Student: The target is carbon monoxide dehydrogenase subunit G from Bacillaceae: MKINYEYTFGLPRNIVWKYLMDKVVLRKAIPGCRTFVERSKGVYEAEVEISIGPLQDVFTLEIRIDHLKPPSSYRMYMKGKGNVGEINGTADMLLQELGSSTIVNCLAEAQVSGALALLGQRILESGAKKILDSFFQTVEKEIKGTIYQTRKSGR

The starting nanobody, numbered sequentially along its chain, is: EVQLVESGGRLVRTGGSLRLSCAASGFTFRSFVMGWFRQAPGKEREVVAAISPVRGTTWHADFVKGRFTISRDNAKNTVYLQMNSLKPEDTAVYYCAAFVDDPGGGGEEWSEYWGQGTQVTVSS

Structure prediction before any mutation:
């Protein structure tokens, strides 16, 4: 399965990069996240409730981020295990600055097994896009909320 | 109109067997992934088994593996769940579901349909 996804932040690239690397923001932004632990730098384990089409399950995820070129790109590896199947994927993340905005491109490739493998490609792609939409929208909300709170704490 | 009608749920003793049926109408049955789901009181609905449309590839949840078997009869537009070695924890409402990719459907990427459910109760 291959996904090409794009999200535009109304924020400068260095700000977007900082918060995409922030584990507190990541925990809040991952839909259905129950637990999120950094095992070593750039290596995370998480329990996440995921719904894809008619299937709902709790997945144990192992996430590794490497090939960092701040503030412009990184690569992500993901292994997910649940009762309804397994997910193994990689994603190349690219950040481009356009004026005061940041465009994030996610080029992902994933393989699925179990009941997930019985779903059609369109169902799997739609589920992935909804998760990515929710993730990036929440990241942007968290960044903007933090900036607003900082301004209020001033004298 | 798509309709899924489950039948066969009843009270059985621990260790007993039961066969559920789901009659489907109003769509091209052979093109749909069919599944059985269950929901016990106070618990979230969970997938029990699924079967692919063309090849009939099956999947069963670990908690029912070796005891339950999903099958489909495309000529009768019917999906079945054979339940053997039943346990009290199998007590739930069992739902039949159908889903397929739905190209061009107004922003939805697939369709899913659910039956109304059939009660299975396993006594000690």
């Amino acid at each position: 399965m291959k996904i090409n996804y794009e999200y535009t932040f109304g924020l400068p690239r260095n700000i977007v990069w900082k918060y995409l690397m922030d584990k507190v923001v990541l925990r809040k932004a991952i839909p259905g996240c129950r637990t999120f632990v950094e095992r070593s730098k750039g290596v995370y384990e998480a329990e996440v409730e995921i719904s894809i089409g008619p299937l709902q399950d709790v997945f144990t995820l192992e996430i590794r981020i490497d090939h960092l070129k701040p503030p412009s790109s990184y690569r992500m590896y993901m292994k997910g295990k649940g009762n309804v199947g397994e997910i193994n994927g990689t994603a190349d993340m690219l950040l481009q600055e356009l004026g005061s905005s940041t465009i994030v491109n996610c080029l992902a490739e994933a393989q699925v097994s179990g009941a997930l493998a019985l779903l059609g490609q369109r169902i799997l792609e739609s589920g992935a896009k909804k998760i990515l939409d929710s993730f990036f929208q929440t990241v942007e909300k968290e960044i903007k909320g933090t900036i607003y709170q900082t301004r209020k704490s001033g004298r | 109109e798509v309709q899924l009608v489950e039948s066969g749920g009843r009270l059985v003793r621990t260790g007993g067997s039961l066969r559920l049926s789901c009659a489907a109408s109003g769509f091209t049955f052979r093109s749909f992934v069919m599944g059985w789901f269950r929901q016990a009181p106070g618990k979230e609905r969970e997938v029990v088994a699924a079967i692919s449309p063309v090849r009939g590839t099956t999947w069963h949840a670990d908690f029912v593996k070796g005891r339950f078997t999903i099958s489909r009869d495309n000529a009768k537009n019917t999906v079945y769940l054979q339940m053997n070695s039943l346990k009290p924890e199998d007590t739930a409402v069992y739902y039949c579901a159908a889903f397929v990719d739905d190209p061009g459907g107004g922003g939805e990427e697939w369709s899913e349909y659910w039956g109304q459910g059939t009660q299975v109760t396993v006594s000690s």

All structures and binding outcomes here are computed from modelled interfaces, not measured.

Does the binder variant F99T with W110S improve complementarity with the target?

Tutor: No, predicted binding worsens greatly. In the binder's CDR3, F99 rests on target P54, and W110 on target G53, I123 and S126. With small polar side chains replacing both rings, no reliable complex emerges. Lost nonpolar surface is a likely cause. The starting design remains our baseline.

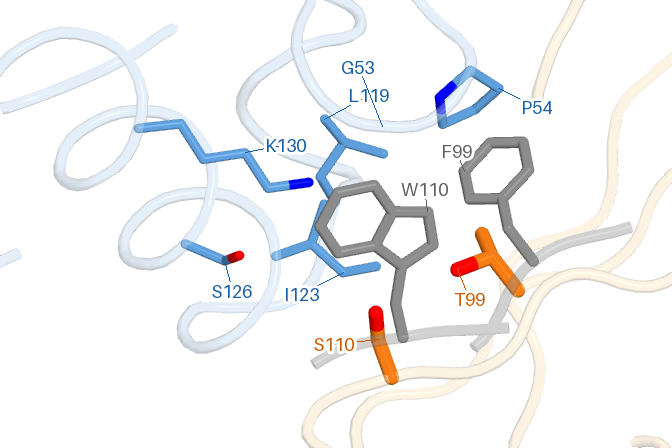
W110S and F99T near target G53, P54 and I123, with old side chains gray, new ones orange and target residues blue. Only one of the repeated predictions is pictured each time, with dashes for its possible hydrogen bonds; some don't hold up in repeat predictions, and the text doesn't count them.

Student: Is binding worse or better with V100T and W110Y?

Tutor: Better, by prediction, and both edits enter the baseline. Y110 keeps the packing against target G53 and I123 but leaves S126, while T100, like valine, only grazes I123. Binder D101 gains a hydrogen bond to the target's R122 backbone. The smaller ring may let CDR3 settle differently, though neither edit can be credited alone.

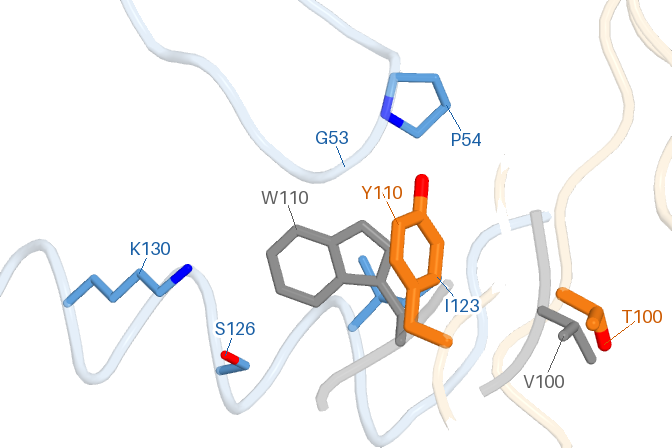
W110Y and V100T beside target G53, I123 and S126.

Student: Would swapping the baseline for the D101Y, E112V variant improve our hit?

Tutor: No, it's predicted to be a lateral change, so the baseline stays. Y101 lies against target R122 and I123 without aspartate's backbone hydrogen bonds, and V112 loosens the contact with target P54. Elsewhere, binder E108 gains a salt bridge to target K130 and binder E109 meets target S126, perhaps compensating.

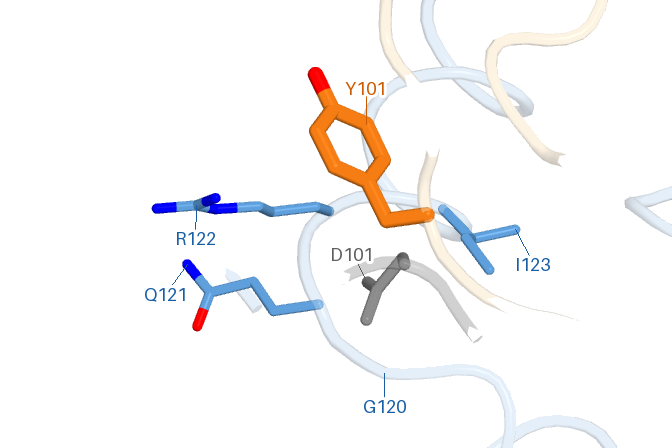
D101Y beside target G120, Q121, R122 and I123.

Student: I wonder how S52T, F99L and E109D affect recognition of the target.

Tutor: Predicted recognition suffers. T52 sits more firmly on target L118, and D109 gains a hydrogen bond to target S126. However, L99 keeps only P54 of phenylalanine's target partners, losing L119. Binder D101 also loses its backbone hydrogen bonds, and E112 its packing on target P54. These losses apparently outweigh the gains.

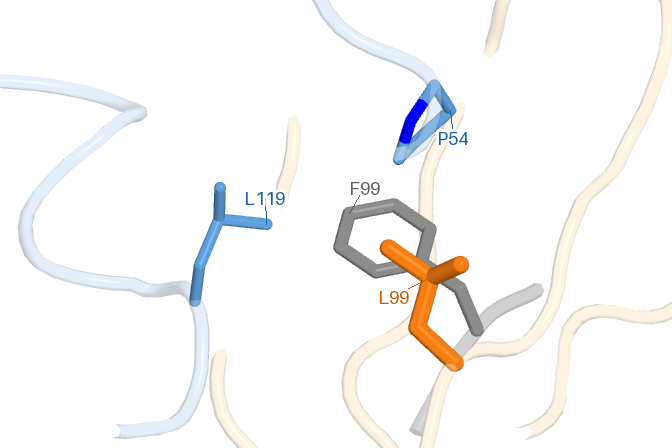
F99L with target P54 and L119.

Student: Do S52Y and P103Y improve the fit at the interface?

Tutor: No, modelled binding is far worse, with no dependable placement on the target. In the baseline, CDR2's S52 just brushes target L118, and P103 has no lasting contact. A bulky tyrosine might crowd L118, or losing proline might loosen CDR3, but the contacts don't settle it.

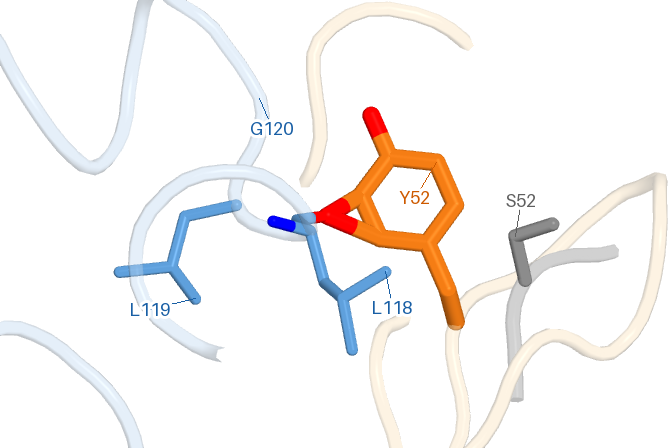
S52Y near target L118, L119 and G120.

Student: Is binding worse or better with W59Y and D101L?

Tutor: Much worse, as predicted from a complex that no longer takes a clear shape. The baseline's W59, in CDR2, covers target V84, G114 and A115, where loops meet a helix. Tyrosine offers a smaller ring, and leucine's side chain cannot make D101's hydrogen bonds to the target backbone. Either loss could matter.

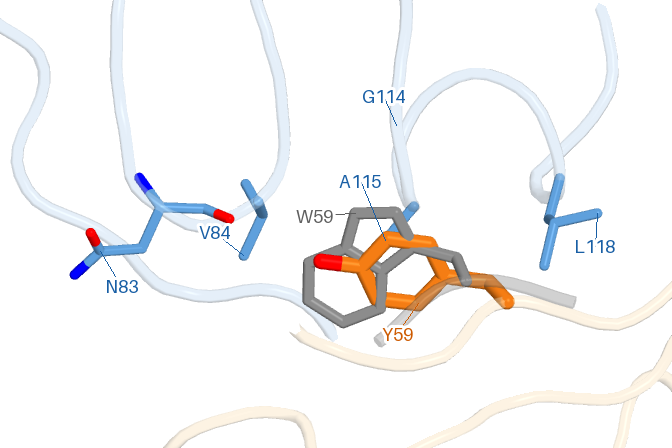
W59Y beside target V84, G114 and A115.

Student: Would moving to W59V, T100W and E112S improve our hit?

Tutor: No, it's a large predicted setback, and the binding arrangement becomes uncertain. Valine probably cannot span W59's target patch, and serine shortens the side chain that meets target P54. Tryptophan also adds bulk where T100 only skims target I123. The three effects can't be separated.

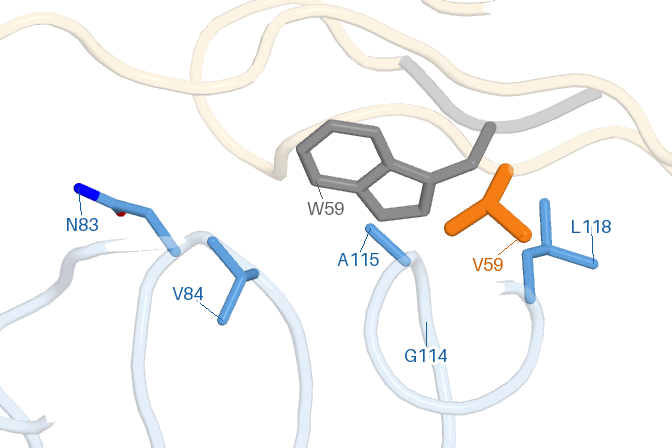
W59V with target V84, G114 and A115.

Student: Could you help me understand what W59L, T100V and D101S do to recognition?

Tutor: It suffers badly in the prediction, leaving no trustworthy complex. T100V restores the starting residue at a marginal contact, so suspicion falls more on the others. Leucine is hydrophobic but lacks tryptophan's flat face for target G114 and A115, while serine lacks aspartate's charge and reach toward the target backbone.

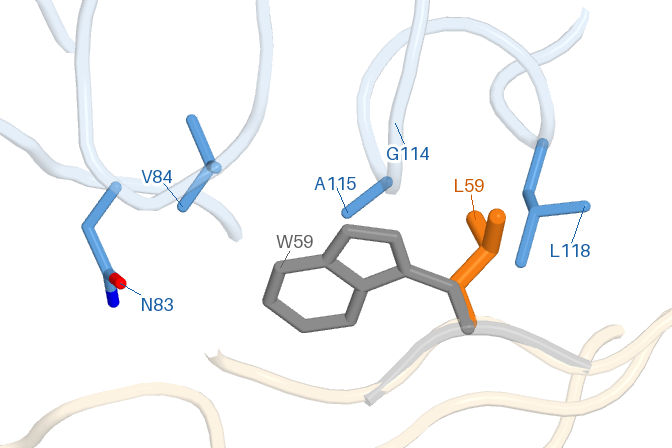
W59L, laid onto the baseline's pose, near target V84, G114 and A115.

Student: Do S31A, V33S and Y110L improve complementarity?

Tutor: No, predicted binding worsens. In CDR1, position 31 has no stable contact either way, and S33 trades valine's packing on target L118 for a hydrogen bond to its backbone. L110 gives up tyrosine's contacts with target G53 and I123, merely grazing R122, and binder D101 loses its bond to I123. The missing ring is a plausible cause.

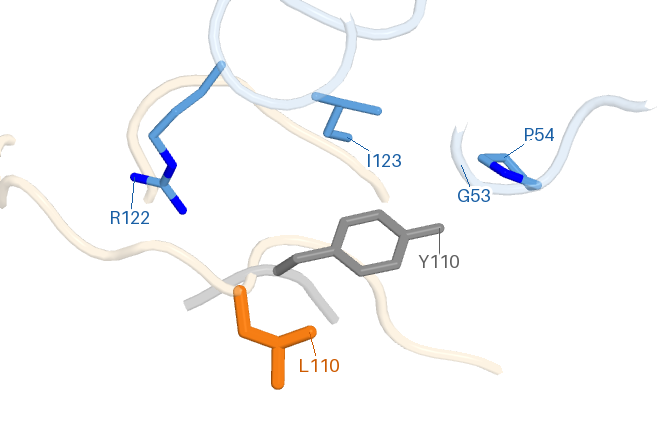
Y110L among target G53, P54, R122 and I123.

Student: Is binding worse or better with P103E, Y110W and E112A?

Tutor: Neither; it's computed to be about the same, and the baseline stays. E103 makes a salt bridge with target R122 that proline cannot. A112 lets go of target P54, while W110 reaches it and still covers G53 and I123. Gains and losses may cancel, and binder E112 seems dispensable here.

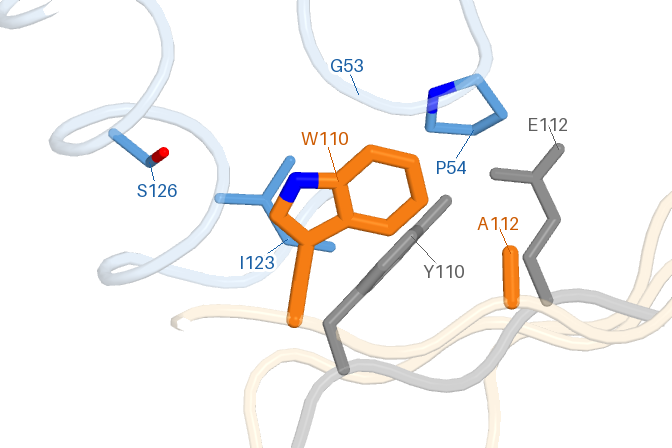
Y110W and E112A near target G53, P54 and I123.

Student: Would the V33I, W59V, T100F variant be an improvement on the baseline?

Tutor: No, a major setback is predicted, without a convincing bound position. Two edits enlarge binder side chains next to target L118 and I123, which could crowd them. The other, W59V, again removes the broad ring from target V84, G114 and A115, a recurring suspect.

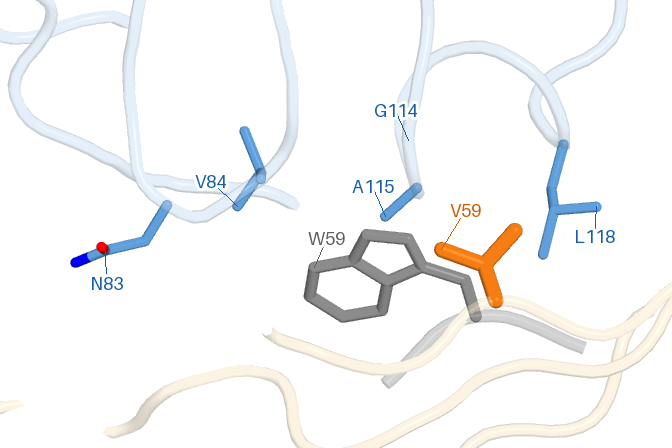
W59V near target V84, G114, A115 and L118.

Student: I wonder how well the binder recognises the target with I51V and W59H.

Tutor: Far less well by prediction, with no clear docking arrangement. I51V only trims a residue that hardly reaches target L118, so this points more directly at binder W59, without isolating it. Histidine is aromatic but smaller and more polar, suggesting that this patch needs a large nonpolar face.

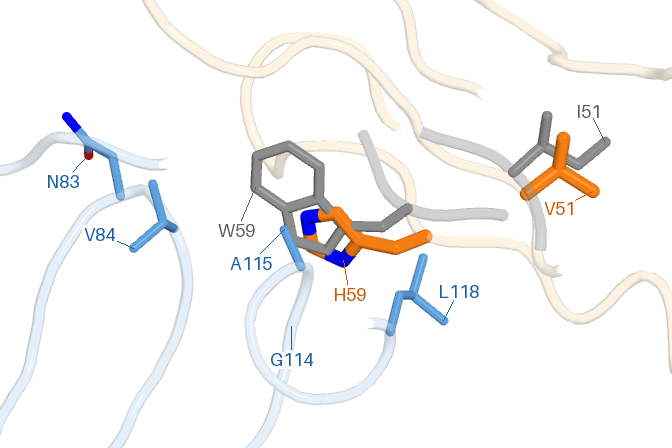
W59H and I51V beside target V84, G114, A115 and L118.

Student: Do D101R, Y110W and E112A make the interface more complementary?

Tutor: No, expected binding drops sharply, and no reliable interface forms. Y110W and E112A are tolerated alongside P103E, which casts suspicion on D101R. Aspartate suits the backbone at target R122 and I123, probably by accepting hydrogen bonds from helical NH groups. Arginine is a long donor that would bring positive charge near R122.

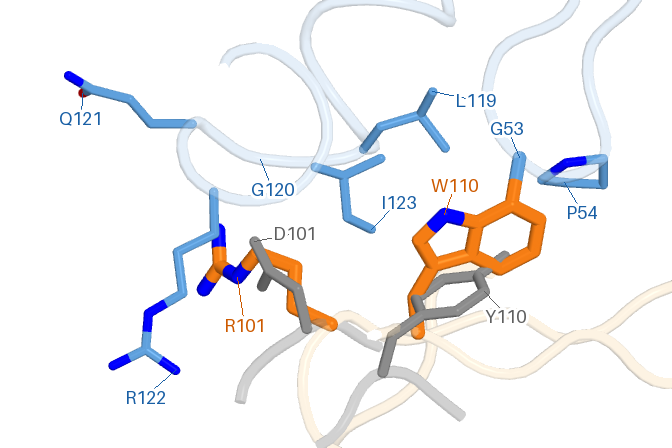
D101R and Y110W with target G53, P54, R122 and I123.

Student: Is binding worse or better with F99G and D101Y?

Tutor: Far worse in the model, which cannot place the binder with confidence. D101Y is tolerated alongside E112V, so F99G is the likelier problem. Glycine removes the ring that spans target P54 and L119, and may also make CDR3 more flexible.

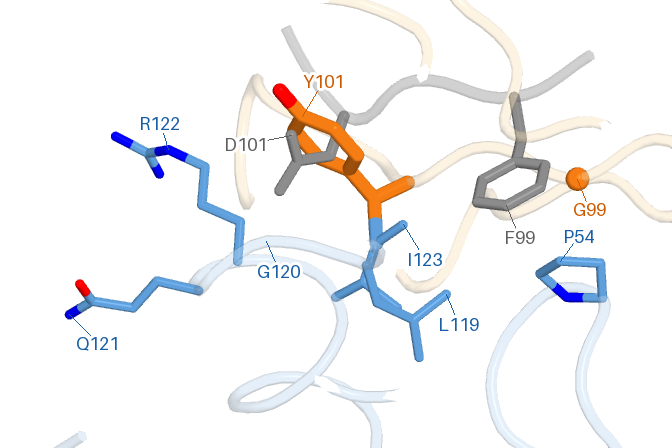
D101Y and F99G near target P54, L119, R122 and I123.

Student: Would adopting A50Y, D101R and Y110K improve our hit?

Tutor: No, that's a severe predicted setback, with no well-defined complex. Arginine again replaces the aspartate that bonds to the target backbone, and lysine puts a charge where a ring lies on target G53 and I123. Tyrosine may also overfill the spot where A50 brushes target L118. Any of these could contribute.

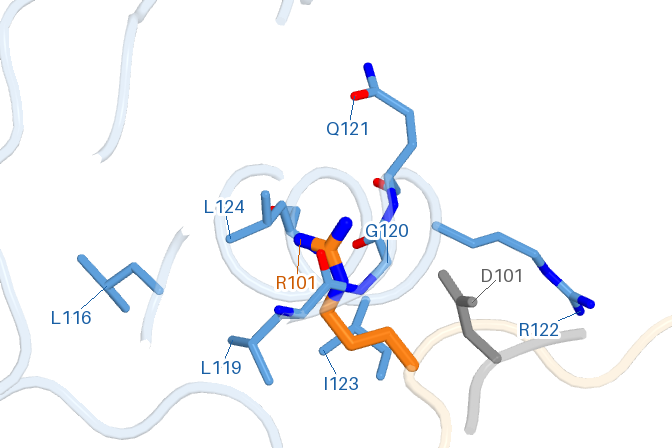
D101R, laid onto the baseline's pose, near target G120, Q121, R122 and I123.

Student: Can you explain the effect of V33S, S52G and T100G on recognition?

Tutor: Predicted recognition improves greatly, and all three edits join the baseline. S33 keeps valine's packing on target L118 and adds a hydrogen bond to its backbone. G52 still only skims L118, and position 100 shifts its light touch from target I123 to L119.

Elsewhere, binder E44 bonds to target Q56, F99 reaches target L118 and W114 meets target P54. Binder T57 leaves L118, and D101 leaves I123, now bonding to the target backbone at Q121 and R122. The glycines may let the loops reseat. V33S also appears in the poorer variant with S31A and Y110L, so its hydrogen bond guarantees no gain.

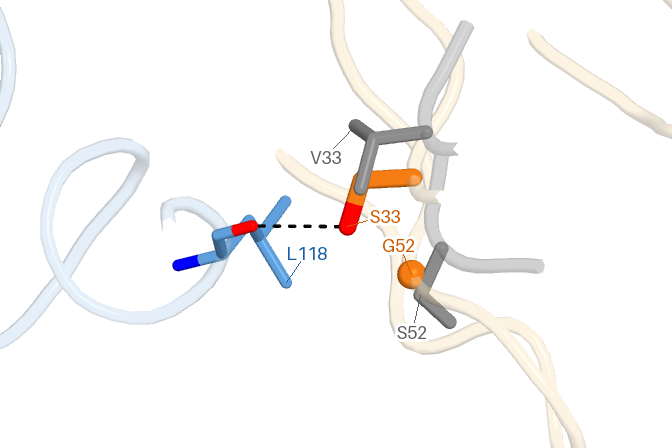
V33S and S52G around target L118.

Student: Do I51L, D101E and G107Y improve complementarity with the target?

Tutor: No, predicted binding worsens greatly. Position 51 stays at the fringe of target L118. E101 gains a salt bridge with target R122 and keeps the bond to its backbone, but loses the G120 packing and the Q121 bond. Y107 loses glycine's backbone hydrogen bond to R122, and binder E44 releases target Q56. A close backbone fit may matter more here than an added charge pair.

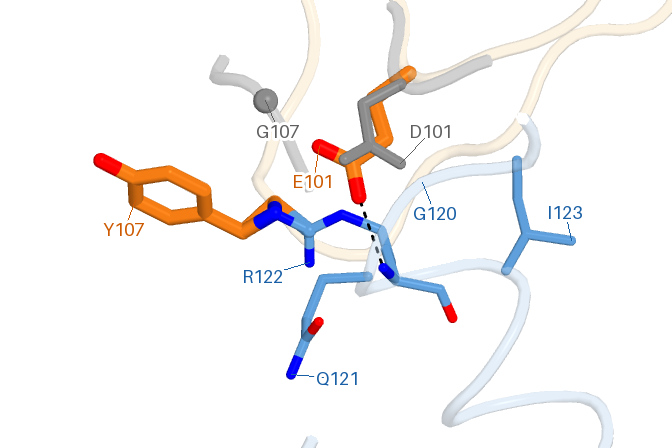
D101E and G107Y beside target G120, Q121 and R122.

Student: Which design comes out best overall?

Tutor: The one carrying V33S, S52G, V100G and W110Y relative to the start, which it far exceeds in predicted binding. Its interface is modelled with confidence, and its sequence is: EVQLVESGGRLVRTGGSLRLSCAASGFTFRSFSMGWFRQAPGKEREVVAAIGPVRGTTWHADFVKGRFTISRDNAKNTVYLQMNSLKPEDTAVYYCAAFGDDPGGGGEEYSEYWGQGTQVTVSS

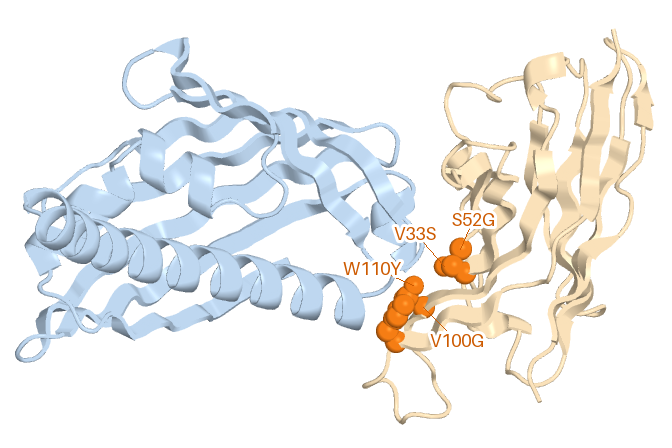
The whole final complex, with the target pale blue, the binder pale orange and side chains that differ from the start as orange spheres.

Student: What does this target want from a binder?

Tutor: The predictions favor broad aromatic side chains at three binder positions: tryptophan at 59 against target V84, G114 and A115; phenylalanine at 99 across target P54, L118 and L119; and tyrosine, or possibly tryptophan, at 110 against target G53 and I123. The binder's framework helps, with F37, V47 and W114 around target P54 and L55, and E44 bonding to target Q56.

They also favor short polar groups aimed at the target's helical backbone, from binder S33 to L118 and from binder D101 to Q121 and R122. The best design has glycine at 52, 100 and 107, though edits come in groups, so each position's role is an inference.

The predictions argue against shrinking the rings at 59 and 99, putting a nonaromatic residue at 110, placing arginine at 101, or adding bulk at 52 and 100. Even glutamate at 101 is suspect, since a new salt bridge may not repay the contacts lost around it.